The target was a bacterial protein containing a response regulatory domain. Its binding site was a largely hydrophobic helical surface with an adjoining loop, and the binder was a nanobody (VHH).

Target sequence: MAKILIAEDEIDISFIVETVLVKTGYAVITAFDGETALAKALAEKPDLILLDIMMPKMDGFTVNSKLKENPETKDIKVLIMTAKGGMKGLFDLEKKYAVNGYMEKPFQVNMLLDKVKEVLEGKK

Starting nanobody sequence: EVQLVESGGGLVQAGGSLRLSCAASGSTFDIYAMGWYRQAPGKQRVVVASIFDDGDIKYSNSVKGRFTISRDNAKNTVYLQMNSLKPEDTAVYYCWLITGTVRLYWGQGTQVTVSS

A model of the two together, with the target as the first chain:
């Protein structure tokens, strides 16, 4: 069973995403700031991190960079959640920091589920 | 745009029963899930029961076999039948609703107090 870390500081969004993913059958871990997200990624080794860019303590760009720079976490799949369009290109500037997918807010439940499945299965 | 109105809370002796109701009203919306969570004094809130648009139901382990969630789709109302109540069930119970467009609505909460 795939394990997903939700890194999202907005409690309502985190609650919704957790509810949807747990219902689908994923194991879910939550973090409400970037520093906690990094710590839990290392400790729990999730298959996927669903990563908001705008978080307190450490933004999602920095979280992704640190995950990619650490051999223990560099292979964790990263799906970005963002309200800011056009951010995809910023992660693609260097292959080392490329992410596995993007999802723009607001989104629909079906879009979340399709994208998570797509990323976990190795599609782009 | 969506309002949730809870009712049915109160004071009951251990071993007793209560039925909570939560009616959803407002604009047209697609309901993905409705449910209940509770928050006891000094504790974090926990999800009690969830009912999904495909009919799937999930309960926390602490209430399985004692609580039953149900939904009347014609009235957009969710119910929580709480049997064999324990003092540990004492909490404020909140109704919640998730739409297919990833919006979350909460009720104002209703107090349930179980005396020993």
């Amino acid at each position: 069973m795939a394990k997903i870390l939700i890194a999202e500081d907005e409690i309502d969004i985190s609650f919704i995403v957790e509810t949807v993913l747990v219902k689908t059958g994923y194991a879910v871990i939550t973090a409400f700031d970037g520093e906690t997200a990094l710590a839990k990624a290392l400790a729990e080794k999730p298959d996927l991190i669903l990563l908001d860019i705008m978080m307190p303590k450490m933004d999602g760009f920095t979280v992704n960079s640190k995950l990619k720079e650490n051999p223990e976490t560099k292979d964790i799949k990263v799906l970005i959640m963002t309200a800011k369009g056009g951010m995809k290109g910023l992660f693609d500037l260097e292959k080392k920091y490329a992410v596995n997918g993007y999802m723009e807010k607001p989104f629909q439940v079906n879009m979340l589920l399709d994208k998570v499945k797509e990323v976990l299965e190795g599609k782009k | 745009e969506v309002q949730l109105v809870e009712s049915g809370g109160g004071l009951v002796q251990a071993g007793g029963s209560l039925r909570l109701s939560c009616a959803a009203s407002g604009s047209t919306f697609d309901i993905y899930a409705m449910g209940w969570y509770r928050q006891a004094p000094g504790k974090q809130r926990v999800v009690v029961a969830s009912i999904f648009d495909d009919g799937d139901i999930k309960y926390s382990n602490s209430v399985k076999g004692r609580f039953t969630i149900s939904r009347d789709n014609a009235k957009n109302t969710v119910y929580l039948q709480m049997n064999s109540l324990k003092p540990e069930d004492t909490a404020v119970y909140y109704c919640w609703l998730i739409t297919g467009t990833v919006r979350l609505y909460w009720g104002q909460g209703t107090q349930v107090t179980v005396s020993s």

Residues are numbered sequentially along each chain, not by an antibody scheme. The site comprised target Asp12, Phe15, Ile16, Val17, Thr19, Val20, Val22, Lys23, Val109 and Leu112 in helices, and Phe107 and Gln108 in the loop. All mutations were in the nanobody, and each variant was made from, and compared with, the best design so far, termed the reference. Every structure, and every gain, loss or lack of change in affinity, was estimated by computation rather than measured.

## Variant 1

Mutating phenylalanine 52 to tyrosine and aspartate 54 to tyrosine was expected to reduce affinity greatly. In the reference CDR2, Phe52 lay against target Thr19 and Lys23, while Asp54 formed a salt bridge with that lysine. The variant could not be placed reliably on the target. The lost charge or the added bulk may have been responsible.

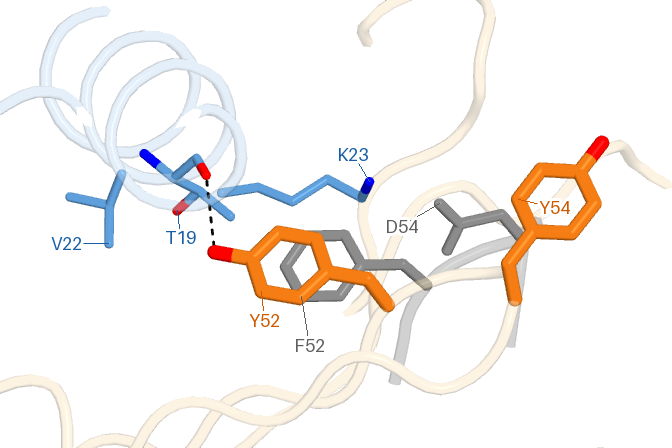
Phenylalanine 52 to tyrosine and aspartate 54 to tyrosine, with old side chains in gray, new ones in orange, and target Thr19, Val22 and Lys23 in blue. The close-ups each come from a single predicted structure, whose polar contacts are dashed; the text goes by what most predictions agree on, which may be fewer bonds.

## Variant 2

Threonine 99 to isoleucine with glycine 100 to phenylalanine, both in CDR3, was expected to leave affinity about the same. Either residue at position 99 only grazed target Val109. Phe100 kept the glycine's backbone-to-backbone hydrogen bond to Val109 and also rested against that valine, but the added hydrophobic contact brought no evident net benefit. Neither mutation was retained.

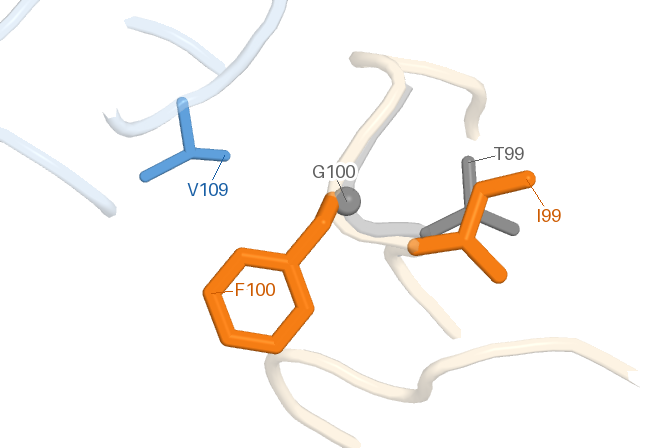
Glycine 100 to phenylalanine and threonine 99 to isoleucine, beside target Val109.

## Variant 3

Changing valine 102 to methionine was expected to enhance affinity. Both side chains at this CDR3 position contacted target Ile16, Phe107, Gln108 and Val109. Because the partners were unchanged, the longer, unbranched methionine may simply have fitted the mostly nonpolar surface between helix and loop more closely. This variant became the reference.

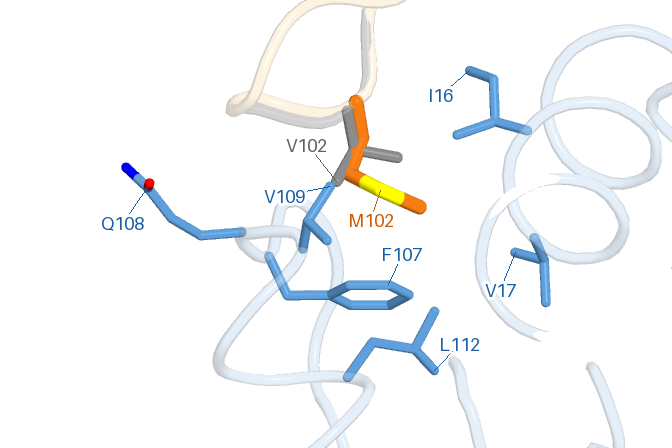
Valine 102 to methionine, among target Ile16, Val17, Phe107, Gln108, Val109 and Leu112.

## Variant 4

For phenylalanine 52 to valine, a large reduction in affinity was expected. The CDR2 ring had lain against target Thr19 and Lys23, and without it no dependable binding arrangement emerged. Valine, although hydrophobic, was probably too short to cover the threonine and the aliphatic stem of the lysine.

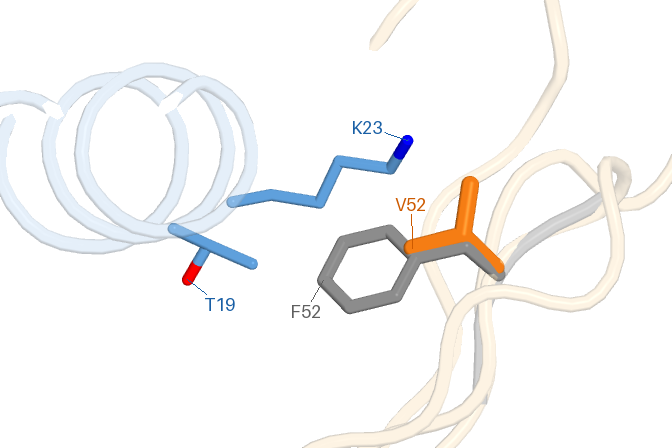
Phenylalanine 52 to valine, superimposed on the reference pose, with target Thr19 and Lys23.

## Variant 5

Aspartate 54 to tyrosine, paired with glycine 100 to alanine, was expected to reduce affinity sharply. Binder Asp54 had paired with target Lys23, and Gly100 had hydrogen-bonded to the backbone of target Val109. The variant's placement was uncertain. Since position 100 had accommodated phenylalanine in variant 2, the mutation at position 54 was the likelier cause, although it was not tested alone.

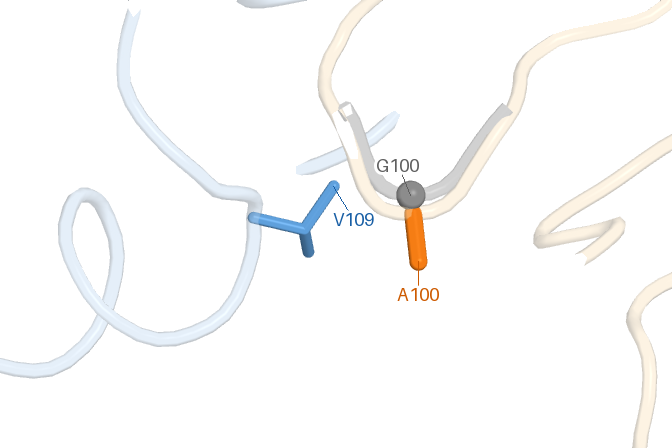
Glycine 100 to alanine, next to target Val109.

## Variant 6

With phenylalanine 52 to tryptophan and arginine 103 to proline, expected affinity fell steeply. Phe52 had contacted target Thr19 and Lys23, whereas Arg103 in CDR3 only brushed target Ile16. No trustworthy model of the new interface was obtained. The larger indole may have fitted poorly, or proline may have distorted the CDR3 backbone.

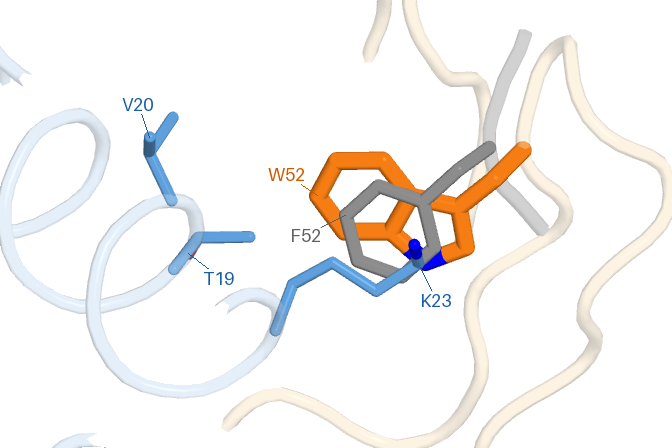
Phenylalanine 52 to tryptophan, with target Thr19, Val20 and Lys23.

## Variant 7

Together, aspartate 54 to serine and isoleucine 98 to threonine were expected to reduce affinity substantially. The first removed a charge facing target Lys23. The second put a smaller, more polar residue where CDR3 had met target Phe15, Ile16 and Thr19. Either could have been costly, and the variant's contacts could not be assigned with confidence.

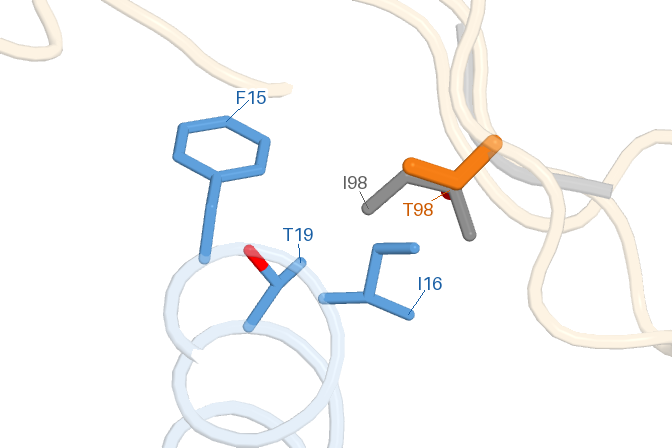
Isoleucine 98 to threonine, with target Phe15, Ile16 and Thr19.

## Variant 8

The single mutation aspartate 54 to glycine was expected to reduce affinity greatly. The salt bridge to target Lys23 disappeared, and glycine made no persistent contact in its place. Added CDR2 flexibility may have contributed, but loss of the carboxylate was the feature shared with the tyrosine and serine replacements.

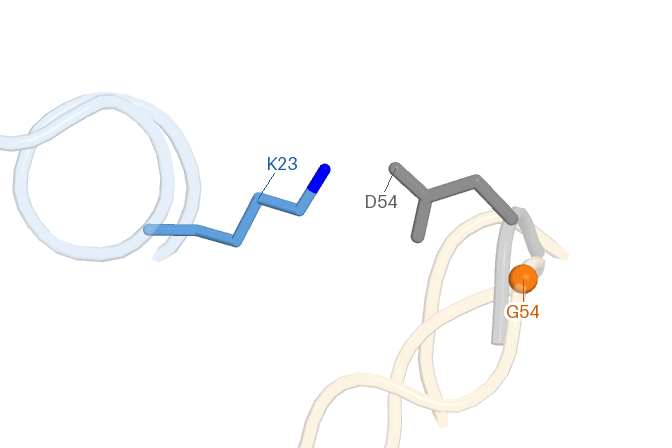
Aspartate 54 to glycine, near target Lys23.

## Variant 9

Mutation of aspartate 56 to lysine brought a large expected reduction in affinity. Asp56 in CDR2 had both leaned on target Lys23 and formed a salt bridge with it. The new lysine stayed in contact and hydrogen-bonded to that residue's backbone, but this apparently did not compensate for replacing an attractive charge pair with two positive charges.

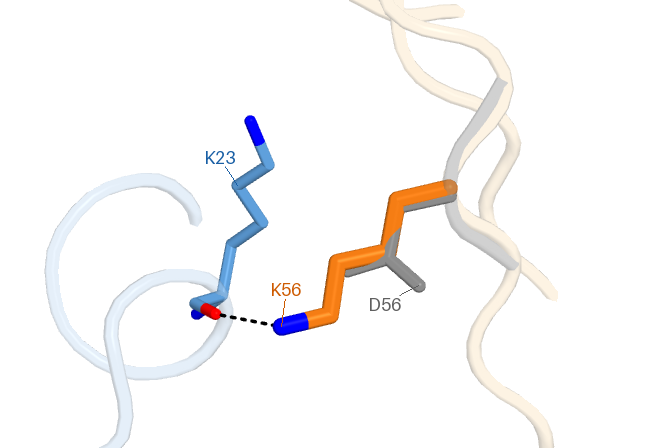
Aspartate 56 to lysine, beside target Lys23.

## Variant 10

Glycine 55 to aspartate, combined with methionine 102 to isoleucine, was expected to reduce affinity. Position 55 in CDR2 had no lasting target contact in either form, and Ile102 still met target Ile16, Phe107, Gln108 and Val109, so the contacts did not explain the decline. Isoleucine, β-branched like valine, may have fitted less well, or the CDR2 turn may have favored glycine.

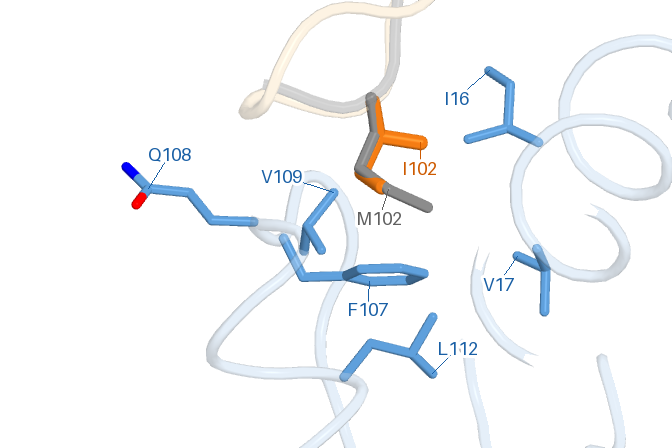
Methionine 102 to isoleucine, among target Ile16, Val17, Phe107, Gln108, Val109 and Leu112.

## Variant 11

For phenylalanine 29 to serine with threonine 101 to serine, enhanced affinity was expected. Position 29 in CDR1 made no stable target contact before or after, and position 101 in CDR3 continued to skim target Phe107 and Gln108. Elsewhere, binder Trp106 lost its hydrogen bond to target Asp12. These contacts offered no explanation for the gain. Both serines joined Met102 in the new reference.

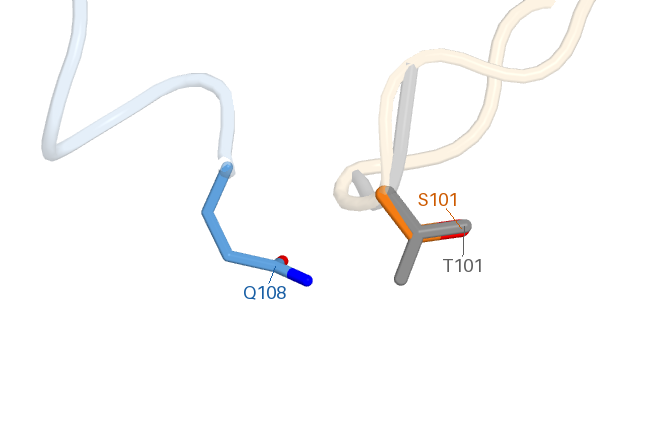
Threonine 101 to serine, near target Gln108.

## Variant 12

Lysine 58 to leucine and glycine 100 to asparagine were jointly expected to enhance affinity. Leu58 in CDR2 contacted target Lys23, as its predecessor had, and Asn100 preserved the backbone hydrogen bond with target Val109. Removing a positive charge beside the target lysine plausibly relieved repulsion, but neither mutation was isolated. Both were carried into the reference.

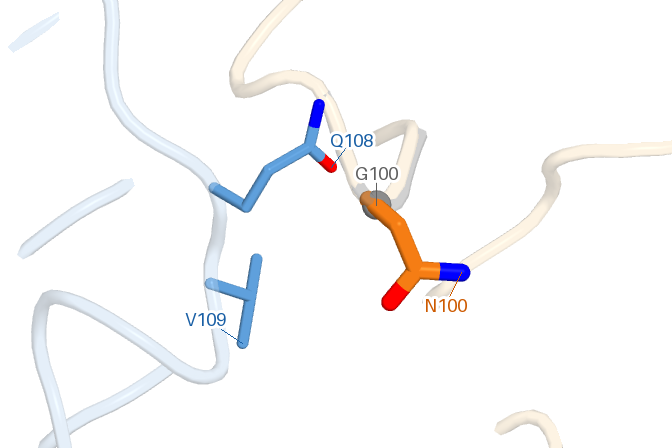
Glycine 100 to asparagine, with target Gln108 and Val109.

## Variant 13

Mutating tyrosine 32 to leucine and phenylalanine 52 to glycine was expected to reduce affinity severely. Tyr32 in CDR1 had covered target Val20 and Val109, and Phe52 had covered target Thr19 and Lys23. With both rings gone, no reliable complex was predicted, perhaps because too little packing surface remained.

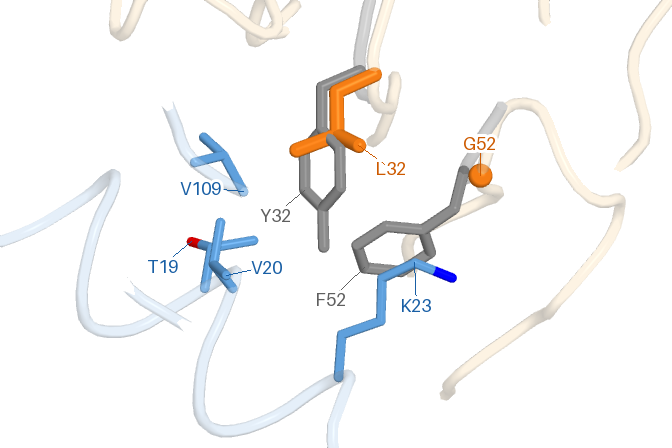
Tyrosine 32 to leucine and phenylalanine 52 to glycine, with target Thr19, Val20, Lys23 and Val109.

## Variant 14

Isoleucine 98 to leucine with arginine 103 to leucine greatly reduced the expected affinity. Leu98 still reached target Ile16 and Thr19 but lost Phe15, and Leu103 gave up the arginine's marginal contact with target Ile16. Binder Ser101 gained a hydrogen bond to target Gln108, while binder Met102 and Trp106 gained contacts with target Val20 and Asp12, respectively. These additions did not compensate. Side-chain shape at position 98 may have mattered as well as hydrophobicity, although an effect of Leu103 could not be excluded.

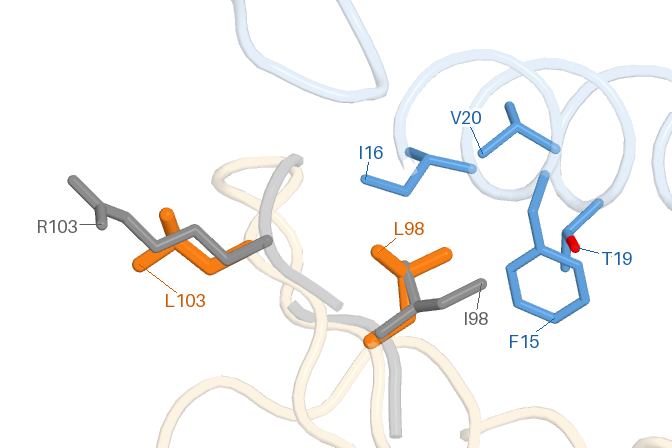
Isoleucine 98 to leucine and arginine 103 to leucine, with target Phe15, Ile16, Thr19 and Val20.

## Variant 15

The combination of isoleucine 98 to serine and serine 101 to histidine was expected to reduce affinity sharply. Ser98 retained target Ile16 but lost Phe15 and Thr19. His101 lay against target Gln108 and hydrogen-bonded to it, and binder Leu58 reached target Val22, but binder Met102 lost target Gln108 and Val109. New contacts at the rim seemed a poor exchange for packing at the center.

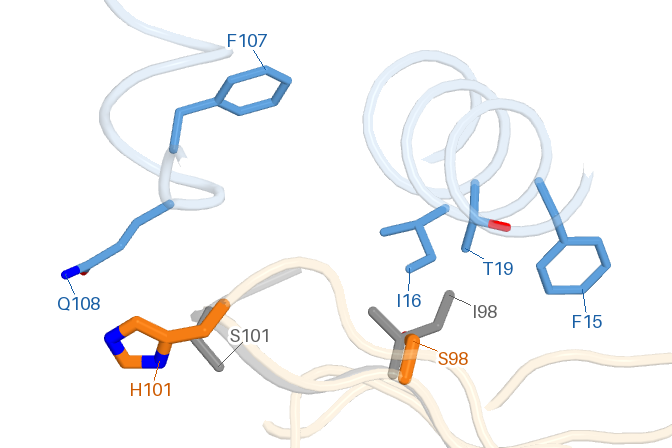
Isoleucine 98 to serine and serine 101 to histidine, with target Phe15, Ile16, Thr19, Phe107 and Gln108.

## Variant 16

With tyrosine 32 to aspartate and methionine 102 to aspartate, much lower affinity was expected. Tyr32 had contacted target Val20 and Val109, and Met102 had sat between target Ile16, Phe107, Gln108 and Val109. The variant had no well-defined placement, plausibly because burying carboxylates on this largely nonpolar surface would strip them of water without supplying a countercharge.

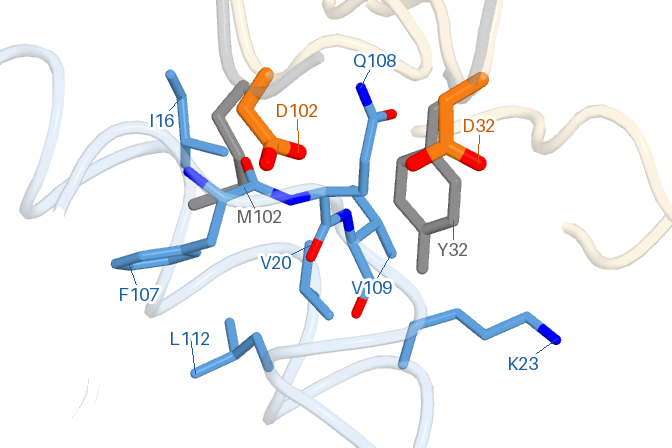
Methionine 102 to aspartate and tyrosine 32 to aspartate, superimposed on the reference pose, with target residues including Ile16, Val20, Phe107 and Val109.

## Variant 17

On its own, isoleucine 98 to serine was expected to reduce affinity greatly. Serine again kept target Ile16 while losing Phe15 and Thr19, and binder Met102 gained target Val17 but lost Gln108. The mutation was thus damaging even without His101, probably because a small polar side chain left the hydrophobic helix face poorly covered.

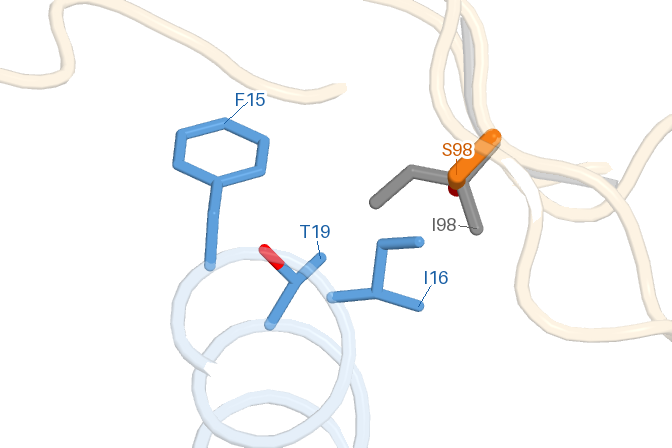
Isoleucine 98 to serine, with target Phe15, Ile16 and Thr19.

## Final design and interface preferences

The best design was variant 12, which had a confidently modelled interface and much higher expected affinity than the starting nanobody. It carried phenylalanine 29 to serine, lysine 58 to leucine, glycine 100 to asparagine, threonine 101 to serine and valine 102 to methionine.

Final nanobody sequence: EVQLVESGGGLVQAGGSLRLSCAASGSTSDIYAMGWYRQAPGKQRVVVASIFDDGDILYSNSVKGRFTISRDNAKNTVYLQMNSLKPEDTAVYYCWLITNSMRLYWGQGTQVTVSS

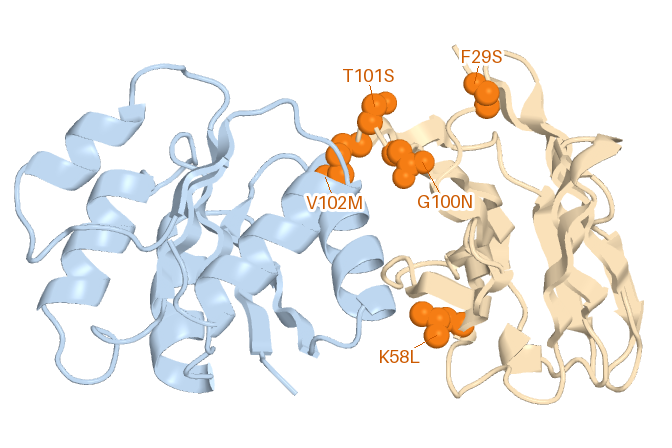
The whole final complex, with the target in pale blue, the binder in pale orange, and side chains that differ from the start as orange spheres.

The predictions favored a binder that combined closely fitted hydrophobic packing with negative charge around target Lys23. In CDR2, this meant aspartates at positions 54 and 56 and phenylalanine at 52, each supported by a single mutation, with leucine at 58 supported only as part of a pair. In CDR3, it meant isoleucine at 98 against target Phe15, Ile16 and Thr19, and a long, flexible methionine at 102 between helix and loop. Binder position 100 bonded to target Val109 through its backbone and did so as glycine, phenylalanine or asparagine. Binder Tyr32 covered target Val20 and Val109 but was never mutated alone, while binder Val47, Trp96, Leu104 and Trp106 surrounded target Phe15 and were never varied.

The predictions disfavored removing or reversing the CDR2 negative charges and shrinking binder residue 52 or 98. Paired mutations also argued, less directly, against larger rings at 52, leucine at 98, and aspartates at 32 and 102. Extra hydrogen bonds did not make up for a lost salt bridge or lost central packing.